Researcher: The target is a peptidoglycan binding-like domain-containing protein from Oscillatoriophycideae.

Target sequence: MSTSTETSFPNELMPNLFIGMTGSDVEKLQQKLQELGFYSGPIDGLFGQGVEQAVKDYEDSEGLAPDGVAGVFVLQALGLLTIERDPEPEINLSEP

Starting antibody Fv, with heavy (H:) and light (L:) chains each numbered sequentially: VH: QVQLQQSGAELVKPGASVKLSCKASGYTFTDYDLNWVRQRPEQGLEWIGWIYAKYGVDQYNEKFKGKATLTTDTSSSTAYMQLSRLTSEDSAVYFCARLDYDGTLDYWGQGTLVTVSA VL: DIVMTQSPATLSVTPGDRVSLSCRASQSVSKYVHWYQQKSHESPRLLIKYASTLQSGIPSRFSGSGSGSDFTLSINSVEPEDVGVYYCQNDDNGRFTFGAGTKLELK

Modeller: The structures and binding effects are computed rather than measured, so they may be mistaken.

Researcher: What does H:D58S/L:Y32Q do?

Modeller: H:D58 has no stable target contact, while L:Y32 lies against target T22, G23 and G45 and hydrogen-bonds to E27 and the D44 backbone. The candidate is predicted to bind worse. No reliable pose emerges, though losing such a well-connected ring is a plausible cause.

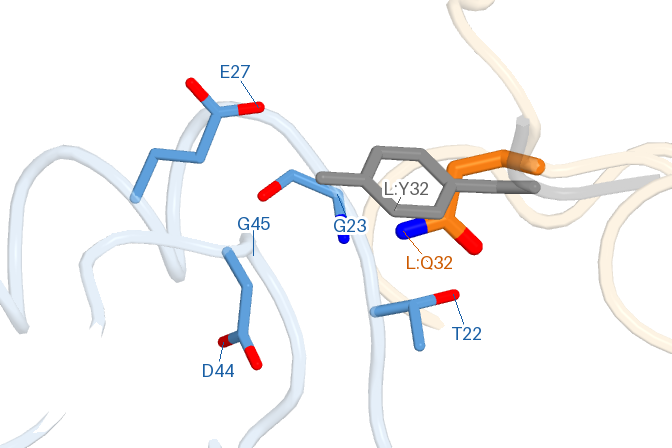
L:Y32Q, overlaid on the earlier pose near T22, G23, E27, D44 and G45, with the old side chain gray, the new one orange and target residues blue. In every panel, a dashed line is a polar contact in that particular model; a bond that most other predictions lack is treated as absent in the text.

Researcher: And H:Y52I/L:Y50E?

Modeller: H:Y52 rests on target F18, and L:Y50 on T22. Predicted binding is far worse, and the pose is uncertain. Removing two aromatic faces may cost packing, and glutamate may be unwelcome on an acidic target.

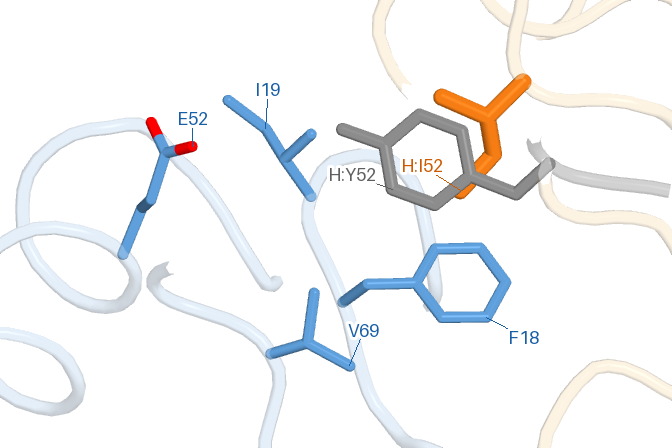
H:Y52I with target F18, I19, E52 and V69.

Researcher: What about L:D91Y/L:G94Q?

Modeller: L:D91 sits against target T22, hydrogen-bonding to its side chain and backbone, while L:G94 only grazes M21 and T22. This is predicted to bind worse than the starting design, which remains the baseline. There is no dependable pose to inspect, but two larger residues could crowd this loop.

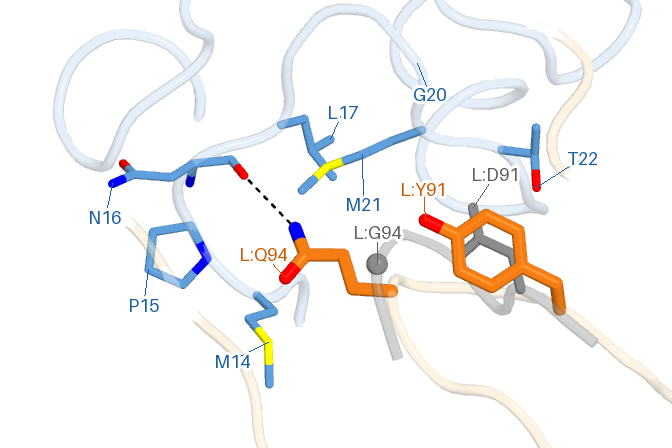
L:D91Y/L:G94Q beside target G20, M21 and T22.

Researcher: How does H:D33A/H:Y55K fare?

Modeller: H:D33 touches target F18. H:Y55 lies against D67 and V69 and hydrogen-bonds to the D67 backbone. The pair is predicted to bind far better and becomes the baseline.

H:K55 still touches both residues and forms a salt bridge with D67. H:A33 keeps the F18 contact, and L:D91 gains a backbone hydrogen bond to T22. Both swaps make chemical sense, since one pairs opposite charges and the other removes a charge from beside a hydrophobic ring. Their shares cannot be separated.

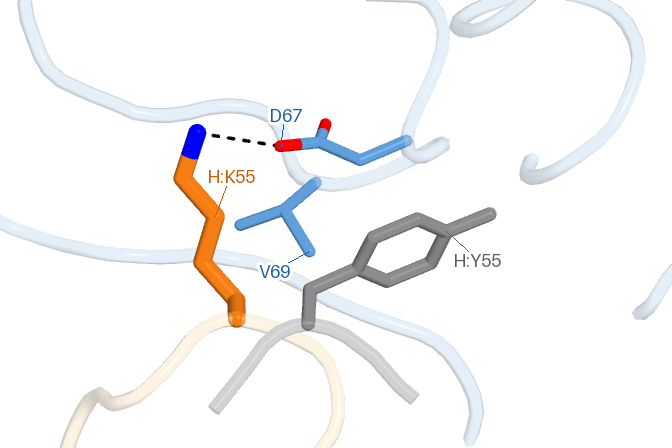
H:Y55K with target D67 and V69.

Researcher: What happens with L:Y32G/L:Y50R?

Modeller: L:Y32 still spans target T22, G23, E27, D44 and G45, and L:Y50 touches T22 and L46. The candidate is predicted to bind far worse, with no trustworthy pose. Glycine removes the side chain at L:32 altogether, and arginine may be a poor substitute for a ring beside leucine.

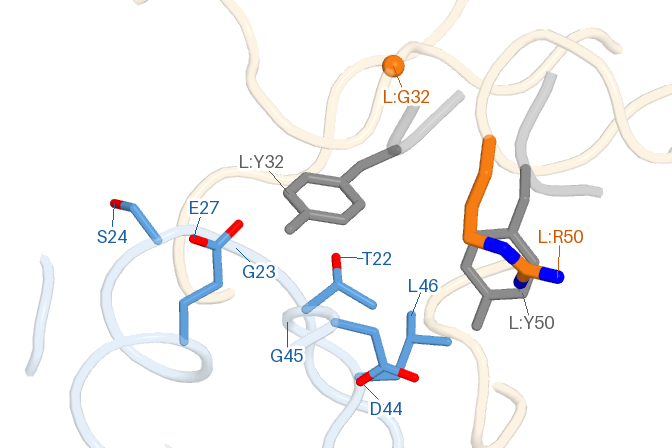
L:Y32G/L:Y50R near target T22, E27, D44, G45 and L46.

Researcher: And H:W50Y/H:D102T?

Modeller: H:W50 covers target F18 and M21, whereas H:D102 just brushes L46. Binding is predicted to be far worse. The pose is unresolved, so I can only suggest that tyrosine is too small to cover both hydrophobic residues. The threonine could also contribute.

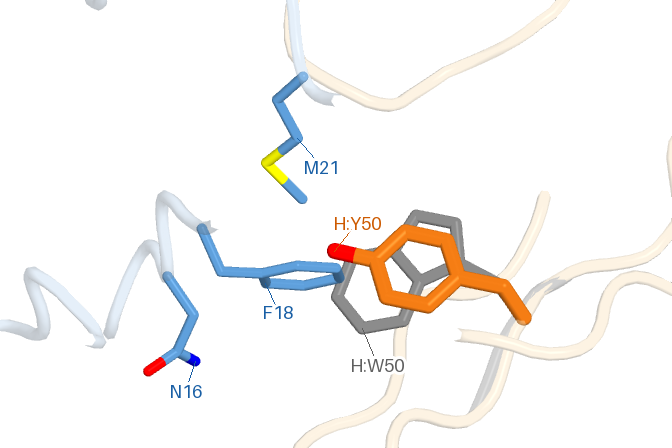
H:W50Y, overlaid on the earlier pose near target N16, F18 and M21.

Researcher: What of L:Y32H/L:D91N?

Modeller: L:Y32 has its contacts with target T22, G23, G45, E27 and D44, and L:D91 makes several hydrogen bonds to T22. This candidate is predicted to bind better, so both swaps carry forward.

L:H32 retains the T22 contact and the D44 backbone bond. L:N91 keeps a backbone bond to T22 and adds a bond to the G20 backbone, while L:Y50 lets go of T22. Histidine preserves a ring, unlike glutamine or glycine. Asparagine sheds a negative charge and can donate a hydrogen bond to a backbone carbonyl, which may offset the lost contacts.

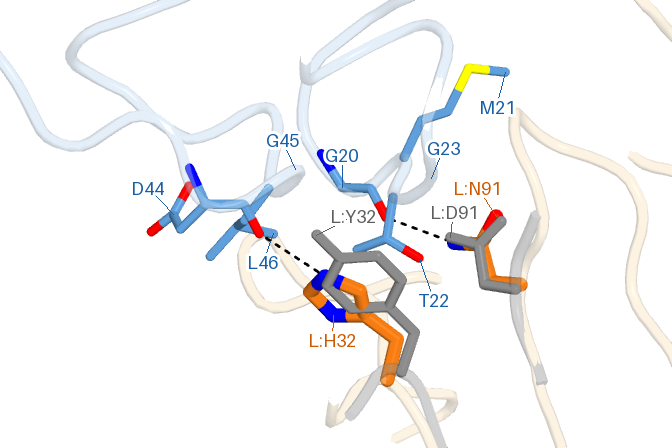
L:Y32H/L:D91N near target G20, T22 and D44, with the old binder overlaid on the new pose.

Researcher: What does H:K55Y/L:N91H give?

Modeller: H:K55 touches target V69 and pairs with D67, while L:N91 bonds to G20 and T22. The prediction is worse binding. Tyrosine keeps the packing but loses the salt bridge. L:H91 touches M21 and bonds to T22 but gives up G20. New contacts from L:H32 to G45 and L:N93 to S24 apparently do not compensate.

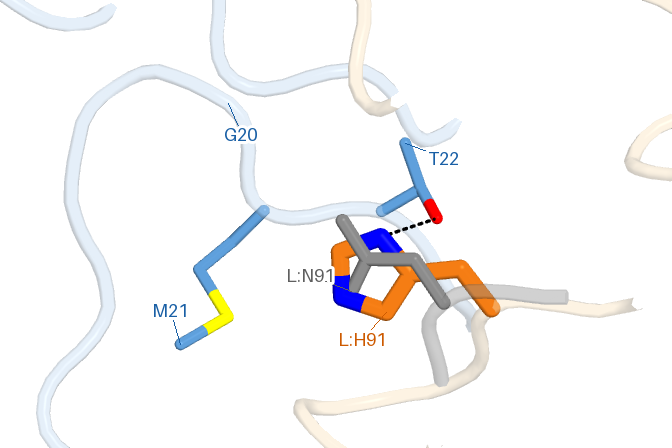
L:N91H with target G20, M21 and T22.

Researcher: And H:D100E/L:N93G?

Modeller: H:D100 scarcely reaches target G20. L:N93 lies against G23 and D25 and bonds to the T22 and D25 backbones. Predicted binding is about the same, and the baseline stays. H:E100 remains peripheral, L:G93 keeps the backbone-to-backbone bond with T22, and L:H32 gains a bond to the G45 backbone. The asparagine side chain seems dispensable here.

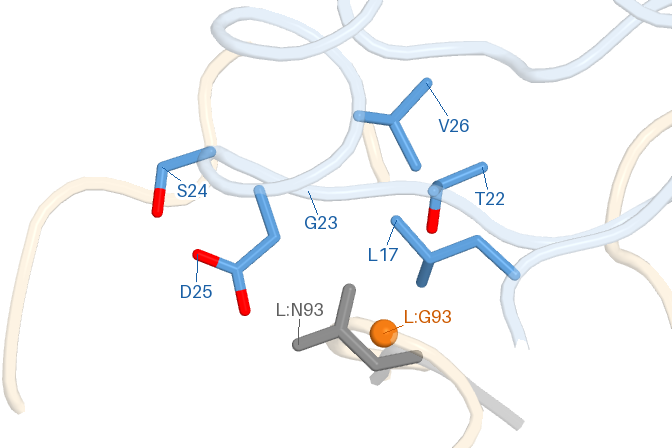
L:N93G beside target T22, G23 and D25.

Researcher: How about H:V57L/H:Y101D?

Modeller: H:V57 touches target N16, and H:Y101 lies against I19 and Q49. The candidate is predicted to bind better and takes over as the baseline.

H:L57 stays on N16. H:D101 keeps both neighbours and adds a hydrogen bond to Q49, whose amide is a natural donor for a carboxylate. H:K54 also gains contact with D67, including a bond to its backbone. These new bonds may explain the gain, although neither swap is tested alone.

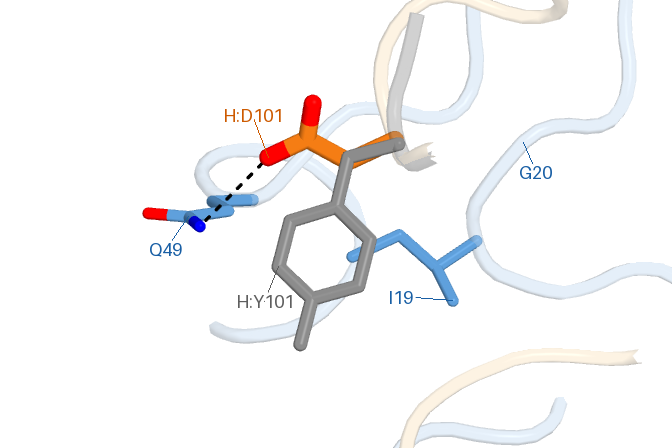
H:Y101D with target I19, G20 and Q49.

Researcher: What happens with L:Y50S/L:G94F?

Modeller: L:Y50 rests on target L46, and L:G94 skims M21 and T22. This pair is predicted to bind worse. Serine has no lasting target contact, while phenylalanine reaches M14, N16, L17 and M21. Either the new packing fails to repay the loss at L46, or the loop needs glycine's flexibility.

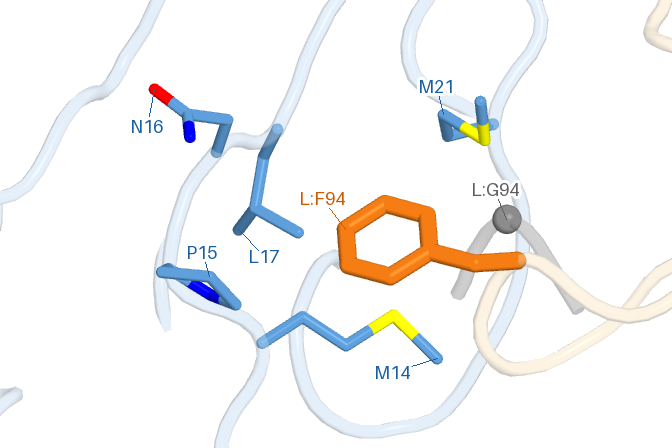
L:G94F near target M14, N16, L17 and M21.

Researcher: And H:Y52F/H:D100Y?

Modeller: H:Y52 sits on target F18, and H:D100 hardly touches G20. Better binding is predicted, and the baseline adopts both swaps. H:F52 still meets F18 and H:Y100 remains marginal, so the contacts do not explain the gain. Keeping the ring without its hydroxyl may suit F18, or removing an acid may help against this negatively charged target.

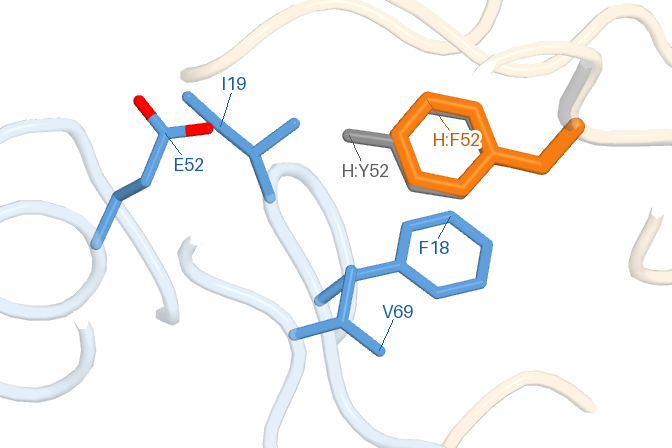
H:Y52F with target F18, I19, E52 and V69.

Researcher: What about H:D31F/H:D102S?

Modeller: Both aspartates are at the fringe, H:D31 by target I19 and H:D102 by L46. The candidate is predicted to bind far worse. The replacements make equally little contact, but L:Y50 loses its hold on L46. That hardly accounts for so large a drop. H:D102 might help shape its loop, since the candidate with threonine there also suffers.

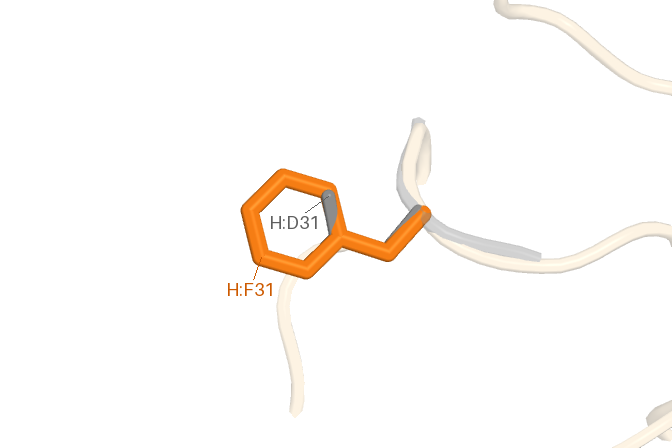
H:D31F, with no target residue near enough to be drawn.

Researcher: How does H:K55R/L:N93R compare?

Modeller: H:K55 pairs with target D67 and touches V69. L:N93 contacts G23 and hydrogen-bonds to T22 and D25. Predicted binding is essentially unchanged, so the baseline stands.

H:R55 preserves the salt bridge and packing, which suggests that either positive residue serves. L:R93 touches M14 and forms a salt bridge with D25, but loses the backbone bond to T22. With smaller gains and losses elsewhere, this looks like an even trade.

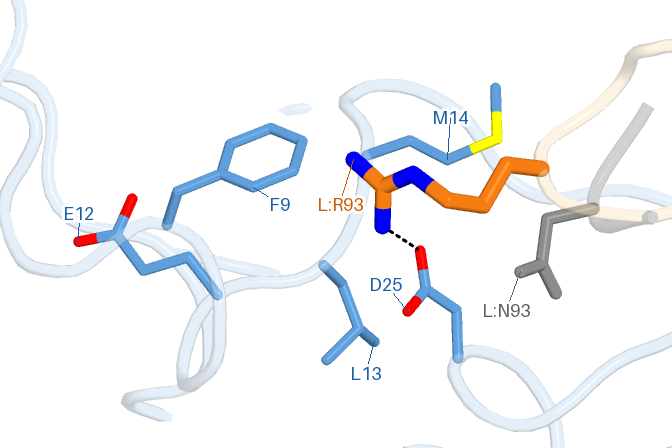
L:N93R near target M14 and D25, with the old binder overlaid on the new pose.

Researcher: And L:Y50W/L:G94W?

Modeller: L:Y50 lies on target L46, and L:G94 makes only glancing contact with M21 and T22. The two together are predicted to bind far worse. L:W50 touches T22 and L46, and L:W94 reaches M14 and P15, so a shortage of contacts is not the explanation. The bulky rings may strain the loops, and every candidate replacing L:G94 so far falls behind.

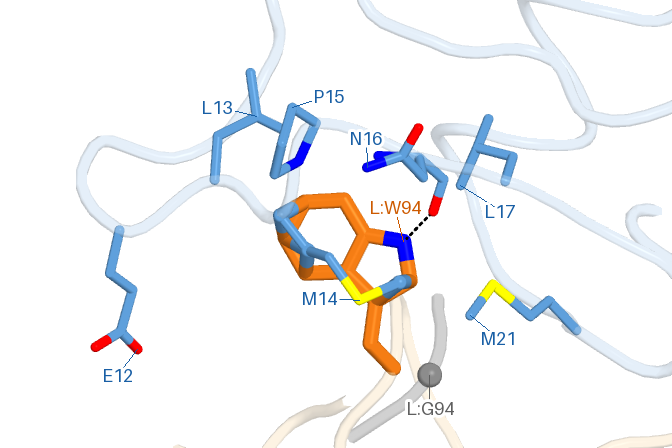
L:G94W near target M14, P15 and M21.

Researcher: What does H:W50F/H:D102Y do?

Modeller: H:W50 bridges target F18 and M21, and H:D102 lies at the edge of L46. Predicted binding is far worse. Phenylalanine keeps F18 but loses M21, and although H:Y102 settles against L46, the pose moves and H:D101 loses I19 and Q49. Tryptophan's breadth probably matters, but both candidates replacing it also change H:D102, so the cause is ambiguous.

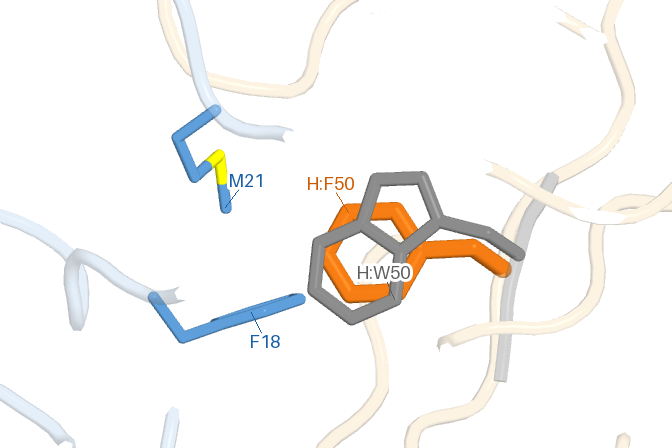
H:W50F with target F18 and M21.

Researcher: And H:L99F/H:G103P?

Modeller: H:L99 rests against target G20, while H:G103 lightly brushes G20, T22 and L46. This candidate is predicted to bind far worse. Proline touches T22, but phenylalanine finds no stable partner. The binder shifts, separating H:Y32 from I19, H:A33 from F18 and H:W50 from M21. A larger side chain and a stiffer backbone probably spoil the close fit around G20.

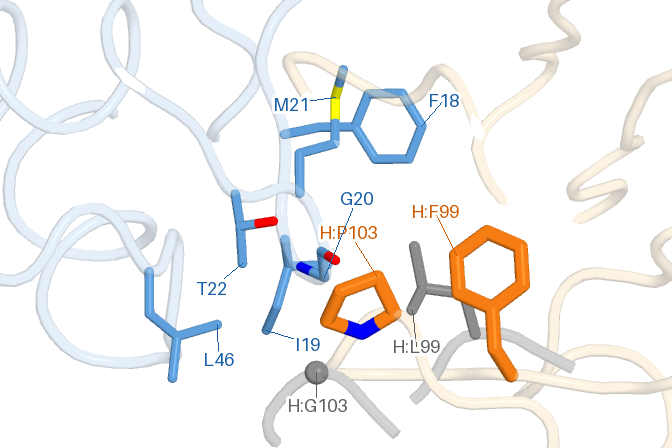
H:L99F/H:G103P near target F18, I19, G20, M21 and T22.

Researcher: What about H:K55H/L:N93D?

Modeller: H:K55 has its V69 contact and salt bridge with target D67, and L:N93 meets T22, G23 and D25. The pair is predicted to bind worse.

Histidine, usually neutral, keeps the packing without the salt bridge. L:D93 retains backbone bonds but puts a negative charge next to D25. H:K54 also loses a salt bridge with E52 and its bond to the D67 backbone. Poorer charge matching is the likely reason.

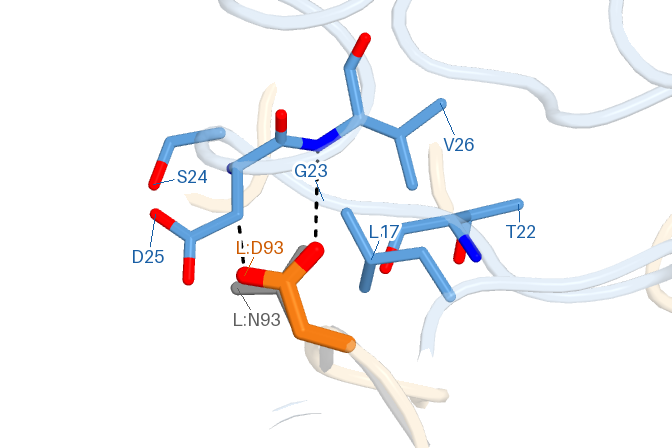
L:N93D with target L17, T22, G23, D25 and V26.

Researcher: Which design is best overall?

Modeller: The baseline carrying H:D33A/H:Y52F/H:Y55K/H:V57L/H:D100Y/H:Y101D/L:Y32H/L:D91N. It is predicted to bind far better than the starting design, and its interface is modelled with confidence.

Its sequence is: VH: QVQLQQSGAELVKPGASVKLSCKASGYTFTDYALNWVRQRPEQGLEWIGWIFAKKGLDQYNEKFKGKATLTTDTSSSTAYMQLSRLTSEDSAVYFCARLYDDGTLDYWGQGTLVTVSA VL: DIVMTQSPATLSVTPGDRVSLSCRASQSVSKHVHWYQQKSHESPRLLIKYASTLQSGIPSRFSGSGSGSDFTLSINSVEPEDVGVYYCQNNDNGRFTFGAGTKLELK

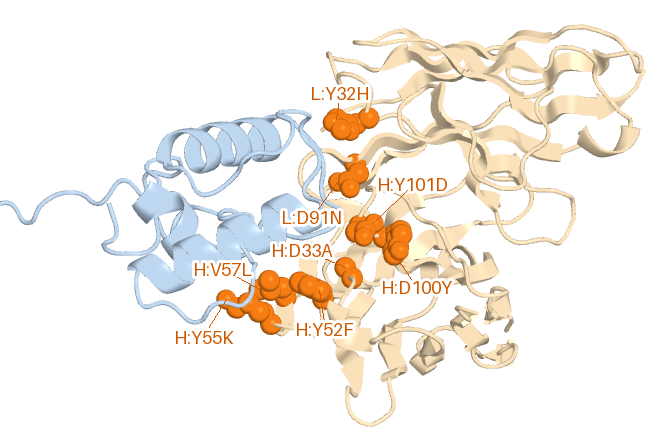
The final complex, with the target pale blue, the binder pale orange and side chains that differ from the start as orange spheres.

Researcher: So what does this target want from a binder?

Modeller: The predictions favor nonpolar cover for target F18 and M21, from tryptophan at H:50, phenylalanine at H:52 and alanine at H:33, with H:Y32 on I19. Beside that patch, they favor lysine or arginine at H:55 to pair with D67, with H:K54 reaching E52 and H:D101 accepting a hydrogen bond from Q49.

Along target G20 to D25, they favor a close fit from H:L99 and H:G103, a small neutral hydrogen-bonding side chain at L:91, and backbone bonds to T22. L:93 tolerates asparagine, glycine or arginine. Histidine at L:32 suits T22 and the D44 backbone, and tyrosine at L:50 suits L46.

They argue against an acid facing D25, a neutral residue at H:55, stripping the rings from L:32, L:50 or H:52, and adding bulk at L:94 or around G20. H:D102 is best left alone despite its slight contact. Because every candidate pairs two swaps, each preference for a single position remains an inference.